The target is a transcriptional regulator from Anaerolineae, and the sequence used here may be only one of its domains. The site is awkward because a greasy strand, rich in leucine, valine and phenylalanine, runs into loops that carry polar and charged groups. A binder has to cover the oily part without burying charge there, and still satisfy the polar rim. The structures and the binding outcomes below all come from models, not measurements, so a real experiment could disagree with any of them.

Target sequence: MKLIAAILDERDVDNVMTALTGQNIHLTHISNTGGLLDSGNATLLIGVEEEHVPQVIEVIRDRAASRPSFVPYTYDSTLVSVGIAEVQVGGYLTFVLNVDHFEQV

Starting binder, a 76-residue minibinder: NNASFRFRNFKSREDISEFLSELVEELAEQFGEDPDRYREELERAADEILRRKGLTVAEKIAELAQRAARIYLNSQ

Predicted starting complex, target first:
Amino acid sequence: MKLIAAILDERDVDNVMTALTGQNIHLTHISNTGGLLDSGNATLLIGVEEEHVPQVIEVIRDRAASRPSFVPYTYDSTLVSVGIAEVQVGGYLTFVLNVDHFEQV
Amino acid sequence: NNASFRFRNFKSREDISEFLSELVEELAEQFGEDPDRYREELERAADEILRRKGLTVAEKIAELAQRAARIYLNSQ
Repeated sequence: MKLIAAILDERDVDNVMTALTGQNIHLTHISNTGGLLDSGNATLLIGVEEEHVPQVIEVIRDRAASRPSFVPYTYDSTLVSVGIAEVQVGGYLTFVLNVDHFEQV
Repeated sequence: NNASFRFRNFKSREDISEFLSELVEELAEQFGEDPDRYREELERAADEILRRKGLTVAEKIAELAQRAARIYLNSQ
């Protein structure tokens, strides 16, 4: 039995959670509370059998990987968009840990 | 879709020491650095988290994992 701790951009949380729960994979979502961490990240705790770890990692990679986004920038001391900026959005880290026991309610 | 994970209660450093060792090993594998350095920082984080009241086991696990992620990001 494995526990996957996935830390990802909060903007990608709903997409990842929907995909995982749609595959009948159990998880707990912990939002960043209490101010101990930098803003903009959330943690998913995902319990799976070892044989399903690659499937979970693939879902997370496909939906939360760091990727370019193209946006107009509007504030360079003007009220007019002066161009299109490329920014990186998303990004994730996963830790795959052993657990002794897993209980479902 | 609620699931519960059973660790050894997460009430003391002894209860979470196996989890911490796993986190340290993951960090060492990803960075190729001395695992003992990360262990010391994560143990301090565990002490801080254990002193806080009102956290569920899942919240404690998440906070430790996020501390490990911060260590990774700071070492780049």

On the target, L93, F95 and L97 form the oily strand, which leads into N98, D100 and H101. A second patch holds I7, I30, T43 and L45, and the loop from T33 to D38 lies beside it. The binder meets this surface with an N-terminal loop (residues 3 to 7), helix 1 (E18 to E26 and beyond) and helix 3 (E59 to L73). The starting design is the first parent.

The first variant carries A69Y and Y72L, both on helix 3. Its predicted binding is weaker, so the parent stays. In the parent, A69 rests on the target's F95 and Y72 on its L93. Y69 reaches I7 and L93 instead, L72 keeps L93, and the whole pose shifts. A large ring at 69 may not fit where a methyl group did, though the two changes aren't separated.

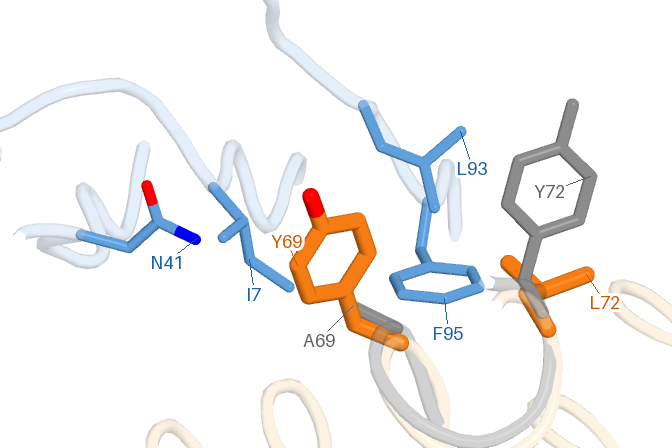
Close-up of A69Y and Y72L, with the old side chains in gray, the new ones in orange and target residues I7, N41, L93 and F95 in blue. Throughout, dashed lines are the polar contacts of just the one model drawn; only those that persist from model to model count as bonds in the text.

Next come N2P, in the N-terminal loop, and E26Q, on helix 1. The model calls this variant more likely to bind, and both changes enter the parent. P2 has no steady contact with the target. Q26 gives up E26's place against F95, rests on L97 and N98, and its side chain H-bonds to the backbone of N98. A neutral amide probably suits this oily edge better than a carboxylate, but N2P came along too.

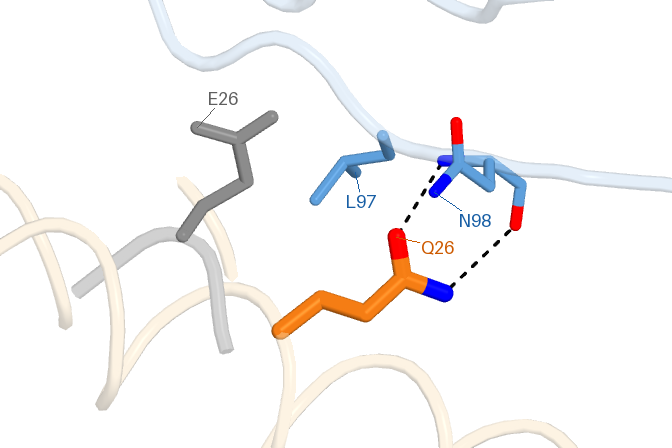
Close-up of E26Q beside target residues L97 and N98, with the old binder laid onto the new pose.

R70V and L73A change two neighboring positions near the end of helix 3. Predicted binding is much weaker, and the parent is kept. R70 had lain against the target's L36 and L73 against its L93; neither V70 nor A73 holds a steady contact. Alanine is probably too short to replace leucine's cover over L93, but the pair can't be split here.

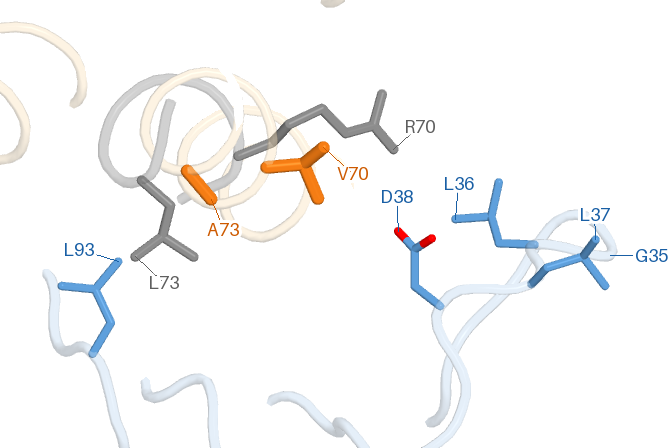
Close-up of R70V and L73A, with target residues G35, L36, L37, D38 and L93.

Q30N on helix 1 is joined by E59M and A65G on helix 3. This variant is less likely to bind, by the model, so the parent is unchanged. N30 still touches F95 but loses Q30's side-chain H-bond to the backbone of V96. M59 keeps I30 and adds T33, while G65 makes only faint contact, as A65 did. Asparagine's shorter reach may contribute; the other two changes can't be ruled out.

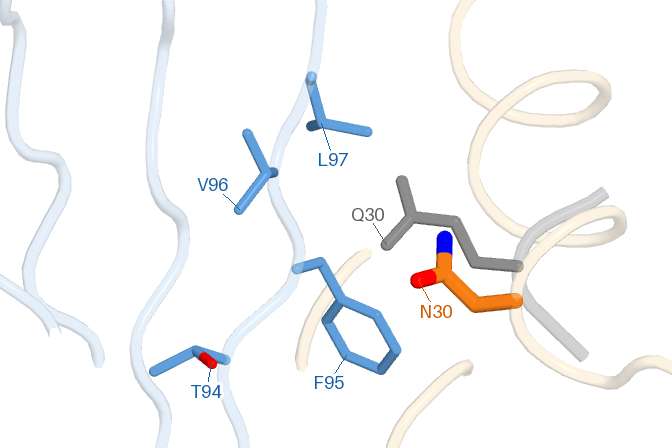
Close-up of Q30N, with target residues T94, F95, V96 and L97.

Two N-terminal loop changes follow, F5V and R8P. Predicted binding is stronger, and both are carried forward. F5 had spread over L3, H26, L27, L45 and F102. V5 keeps H26, L27 and F102, and its backbone gains an H-bond to T28. P8 rests on H101, which R8 only grazed. Nearby, R6 loses its salt bridge with E103. A compact but still greasy side chain may let the loop settle better, though the gain belongs to the pair.

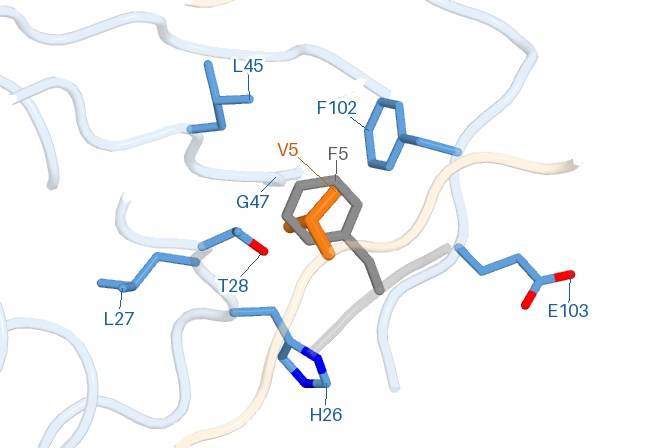
Close-up of F5V, with target residues H26, L27, T28, L45, G47, F102 and E103.

The next variant combines F7L in the loop with L27M and F31A on helix 1. It is more likely to bind, by the model, and all three changes join the parent. L7 keeps F7's contact with L3 but drops L45 and F102. M27 stays on F95 and gives up L97, and position 31 has no steady contact before or after. The pose shifts, bringing V5 against M1 and G47. The listed contacts don't explain the gain or say which change matters.

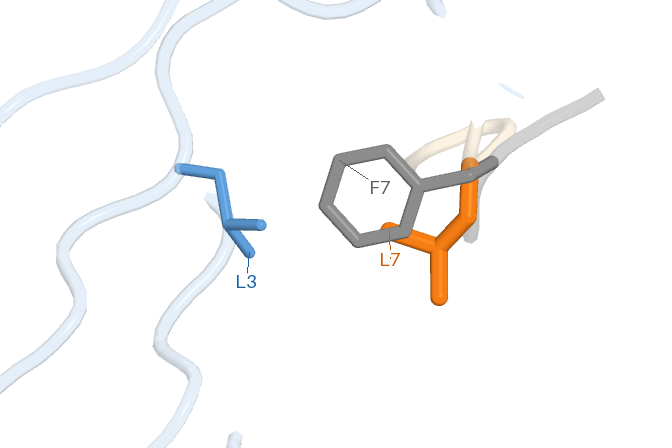
Close-up of F7L beside target residue L3, with the old binder laid onto the new pose.

A3N and S4G alter adjacent loop residues. Predicted binding is about the same, and the parent stays. A3 only grazes F102, and N3 only grazes H26. S4 had a backbone-to-backbone H-bond with F102; G4 loses it, keeping light contact with D100, H101 and F102. That H-bond may add little overall, since losing it costs nothing visible.

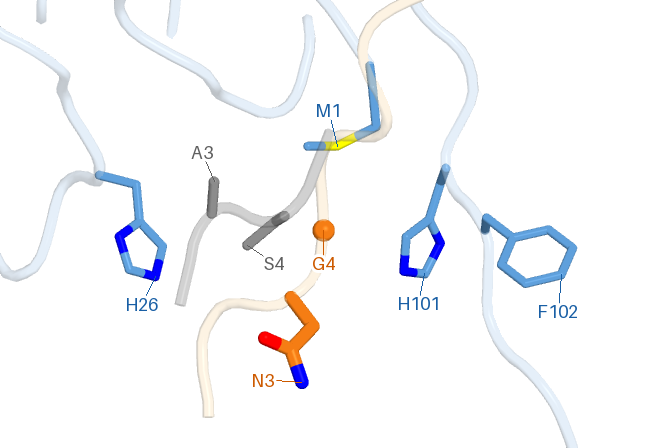
Close-up of S4G and A3N, with target residues M1, H26, H101 and F102.

S4G now appears with A68G, on helix 3. Here predicted binding is weaker, and the parent holds. G4 keeps the backbone H-bond with F102. At 68, alanine's methyl group sits on F95, while glycine has no side chain to offer and barely reaches it. That lost greasy contact is a plausible cause.

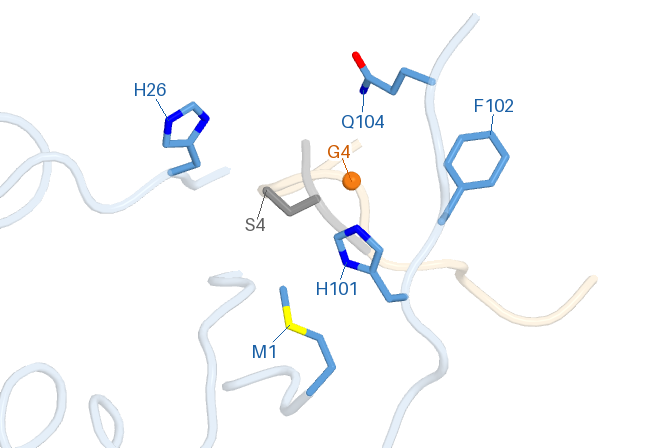
Close-up of S4G, with target residues M1, H26, H101, F102 and Q104.

A3N, S4G and A68G are then combined. The variant is less likely to bind, by the model, and is not adopted. The backbone of N3 gains an H-bond to H26, G4 has no steady contact, and G68 again only grazes F95. Since A3N with S4G left the prediction level, adding A68G is what separates the two variants. The small methyl group on F95 therefore seems to matter.

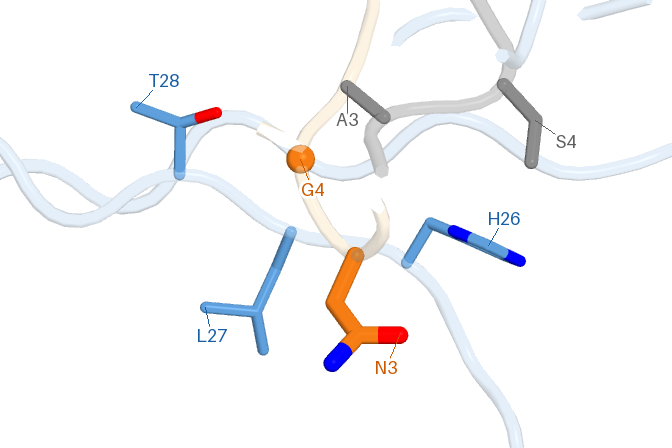
Close-up of S4G and A3N beside target residues H26, L27 and T28, with the old binder laid onto the new pose.

P2V and V5A change the loop, and Y72K changes helix 3. Predicted binding is weaker; the parent remains. V2 finds no steady contact. A5 trades V5's contacts with M1, G47 and V99 for one with F102. K72 still lies along L93, as Y72 did. Less greasy surface at 5 and 72 may be the cost, but three changes share the result.

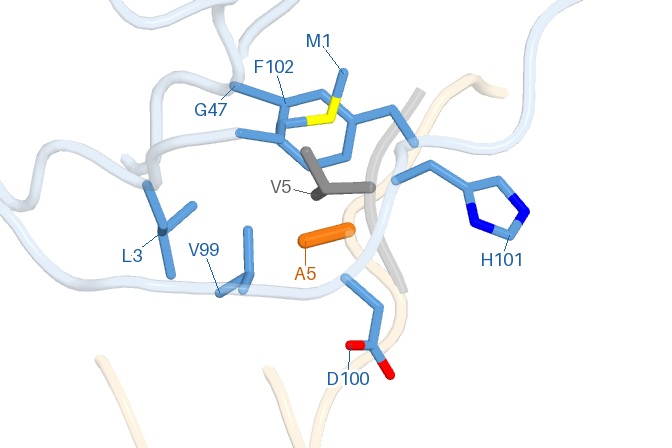
Close-up of V5A, with target residues M1, L3, G47, V99, D100, H101 and F102.

S4G is paired with E63L, on helix 3. The model sees essentially no difference, so the parent stands. E63 H-bonds to T33 and lies against L36 and L37. L63 loses the H-bond and L37 but keeps L36. Leucine's greasy contact there may offset the lost polar one.

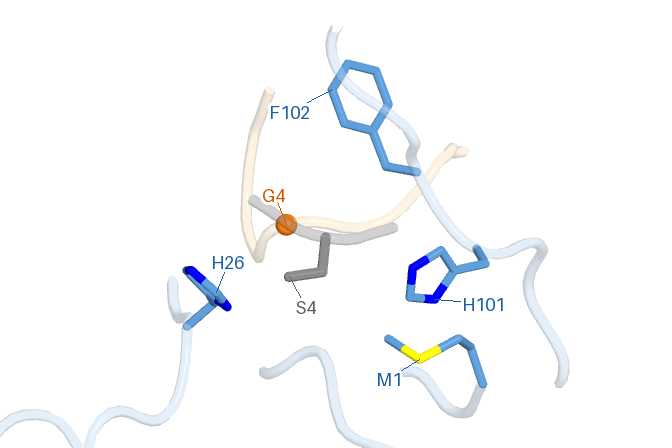
Close-up of S4G, with target residues M1, H26, H101 and F102.

E63N and Y72A both fall on helix 3. Predicted binding is much weaker, and the parent is kept. N63 still reaches T33, now through a side-chain H-bond to its backbone, and still touches L36. A72 has no steady contact, whereas Y72 covered L93. Losing the aromatic ring is the likelier cost, though the variant doesn't prove it.

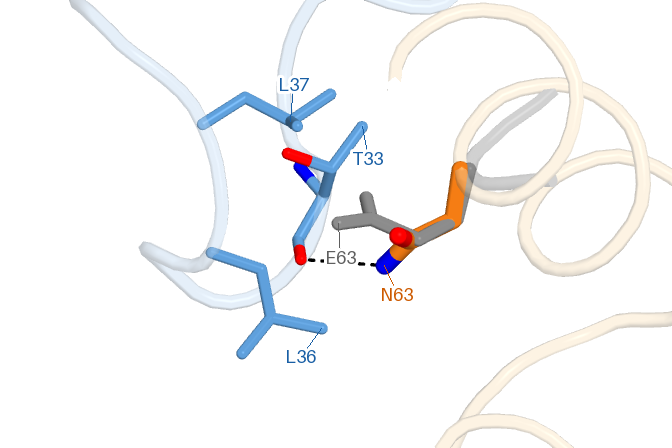
Close-up of E63N, with target residues T33, L36 and L37.

S4G next accompanies R70A, near the end of helix 3. Predicted binding is unchanged, for practical purposes, and the parent stays. R70 forms a salt bridge with the target's D38; A70 touches nothing steadily. A salt bridge at a watery edge often yields little, because both charges must give up water to form it. The earlier loss with R70V and L73A thus points more toward position 73, with the caution that the parent was different then.

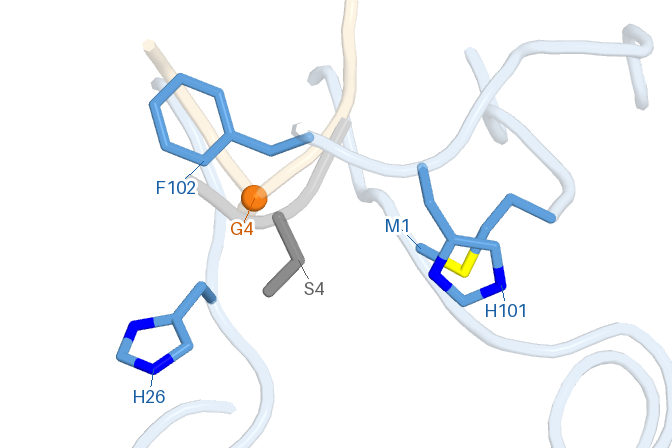
Close-up of S4G in the variant with R70A, with target residues M1, H26, H101 and F102.

D47E, on helix 2, comes with E63Q and A65V on helix 3. This variant is much less likely to bind, by the model, and the parent holds. Position 47 has no steady contact either way. Q63 only grazes T33 and G34, losing L36 and L37. V65 presses on A5, I7 and F95, which A65 barely met, and the pose shifts. Extra bulk at 65 may push the helix out of place, despite the added contacts.

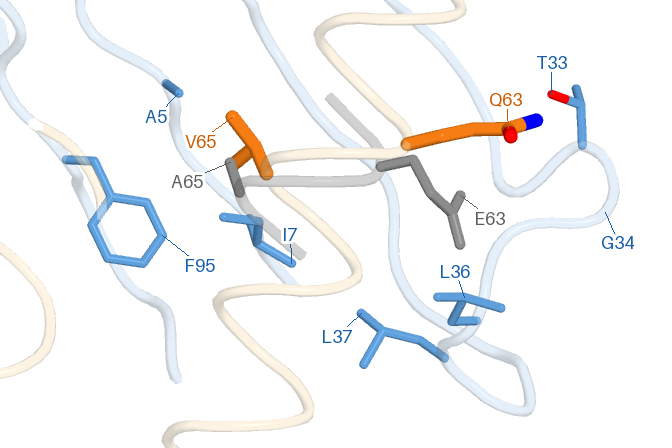
Close-up of A65V and E63Q, with target residues A5, I7, T33, G34, L36, L37 and F95.

S4G is combined with A58E, at the start of helix 3. Predicted binding barely moves, and the parent remains. A58 grazes I30 and L45, while E58 lies against L45. Elsewhere L7 loses L3 and Q30 loses its H-bond to the backbone of T94. The contacts don't show why these shifts balance out.

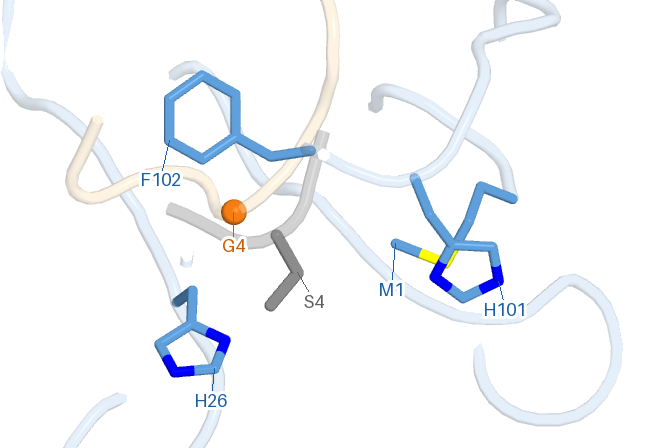
Close-up of S4G in the variant with A58E, with target residues M1, H26, H101 and F102.

I61V and E63D sit two residues apart on helix 3. Predicted binding is weaker, so neither is adopted. V61 rests on L45, where I61 only grazed L3 and L45. D63 touches T33 but loses the H-bond to it, along with L36 and L37. Aspartate's shorter side chain may fail to reach those leucines, though I61V could share the cost.

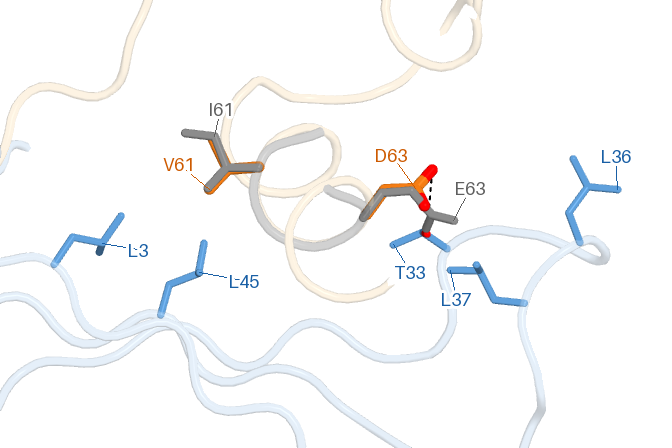
Close-up of E63D and I61V, with target residues L3, T33, L36, L37 and L45.

A3N returns with E22R, on helix 1. The prediction stays level, as does the parent. E22 lies on L97 and N98 and H-bonds to both the side chain and the backbone of N98. R22 drops all of that and H-bonds to the backbone of V96 instead. The new polar contact may make up for the old ones.

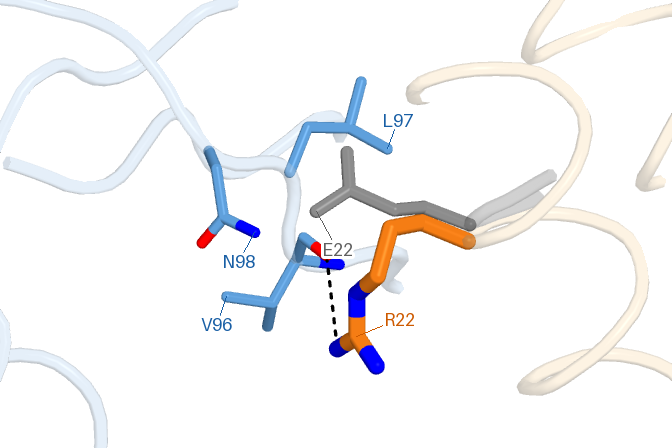
Close-up of E22R, with target residues V96, L97 and N98.

S4Y in the loop is combined with Q66D and A68F on helix 3. Predicted binding is much weaker, and the parent stays. Y4 moves its backbone H-bond to V105. Q66 had touched I7, L37 and T43 and H-bonded to T43; D66 leaves them all for N32. F68 still rests on F95, but the pose shifts. A charged, shorter side chain at 66 is a poor match for that partly greasy pocket, though all three changes may contribute.

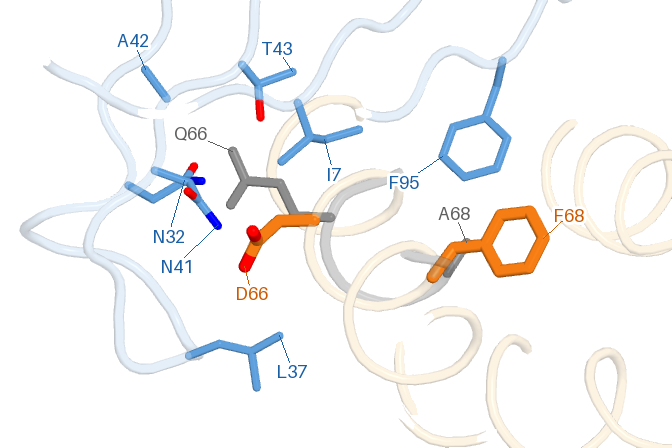
Close-up of Q66D and A68F, with target residues I7, N32, L37, N41, A42, T43 and F95.

R52Y, in the loop before helix 3, joins I61V and E63M. The variant is less likely to bind, by the model, and the parent is retained. Y52 lies on L36, losing R52's side-chain H-bond to the backbone of T33. M63 keeps L36 and L37 but loses its H-bond to T33, and V61 rests on L45. Swapping polar contacts for greasy ones at this loop may cost binding, but the changes aren't separated.

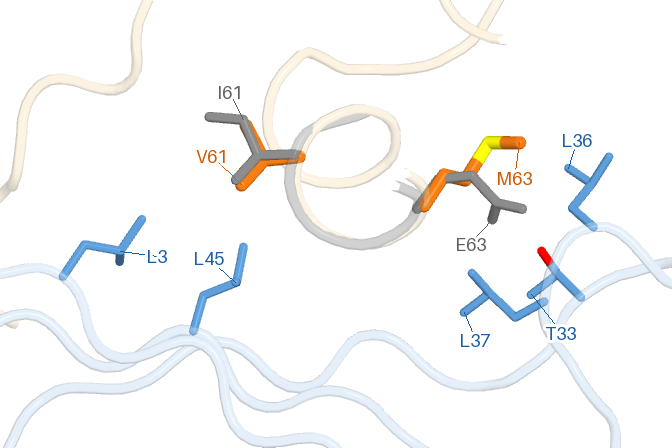
Close-up of E63M and I61V, with target residues L3, T33, L36, L37 and L45.

The best design overall is therefore the parent that followed F7L, L27M and F31A. It also carries N2P, E26Q, F5V and R8P, and its predicted binding is far stronger than that of the starting design.

Final binder: NPASVRLPNFKSREDISEFLSELVEQMAEQAGEDPDRYREELERAADEILRRKGLTVAEKIAELAQRAARIYLNSQ

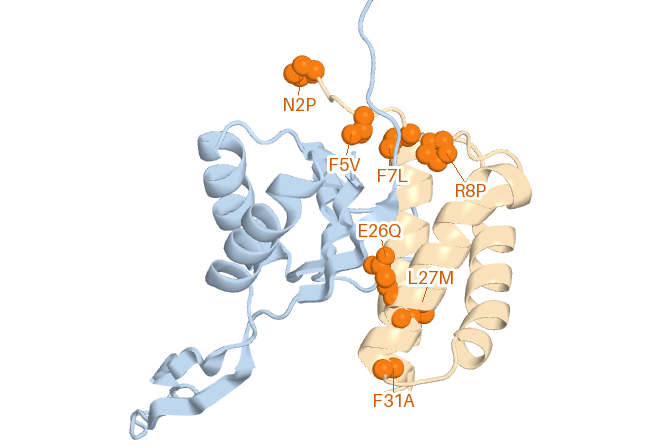
The whole final complex, with the target in pale blue, the binder in pale orange and the side chains that differ from the start shown as orange spheres.

What the predictions favor is a binder that covers the oily strand with side chains of the right size. Facing F95, position 68 wants a small methyl group: glycine there is the best-isolated loss, and phenylalanine appears only in a much weaker combination. Position 65 also seems best left as alanine, since glycine and valine both come with losses, though never alone. Over L93, a tyrosine at 72 is favored; leucine, lysine and alanine each accompany weaker predictions. L73 probably helps there too.

At the polar rim, neutral groups that can H-bond do well. Q66, between I7, L37 and T43, is worth keeping, and Q26 is a reasonable choice along the strand. Position 22 is more forgiving, accepting glutamate or arginine. In the loop, valine at 5 looks better than alanine or the original phenylalanine, with the doubt that each comparison includes other changes.

Some contacts appear to be spare. S4G is tolerated in several pairings, A3N in two, and the salt bridge from R70 to D38 can go without a visible penalty. E63 is less clear: leucine is tolerated, while the losses with asparagine, glutamine, aspartate and methionine all involve other changes. The things to avoid are bulk forced against the strand, gaps over F95 and L93, and a charge placed at 66. A longer list of contacts is no guarantee either, as A65V shows.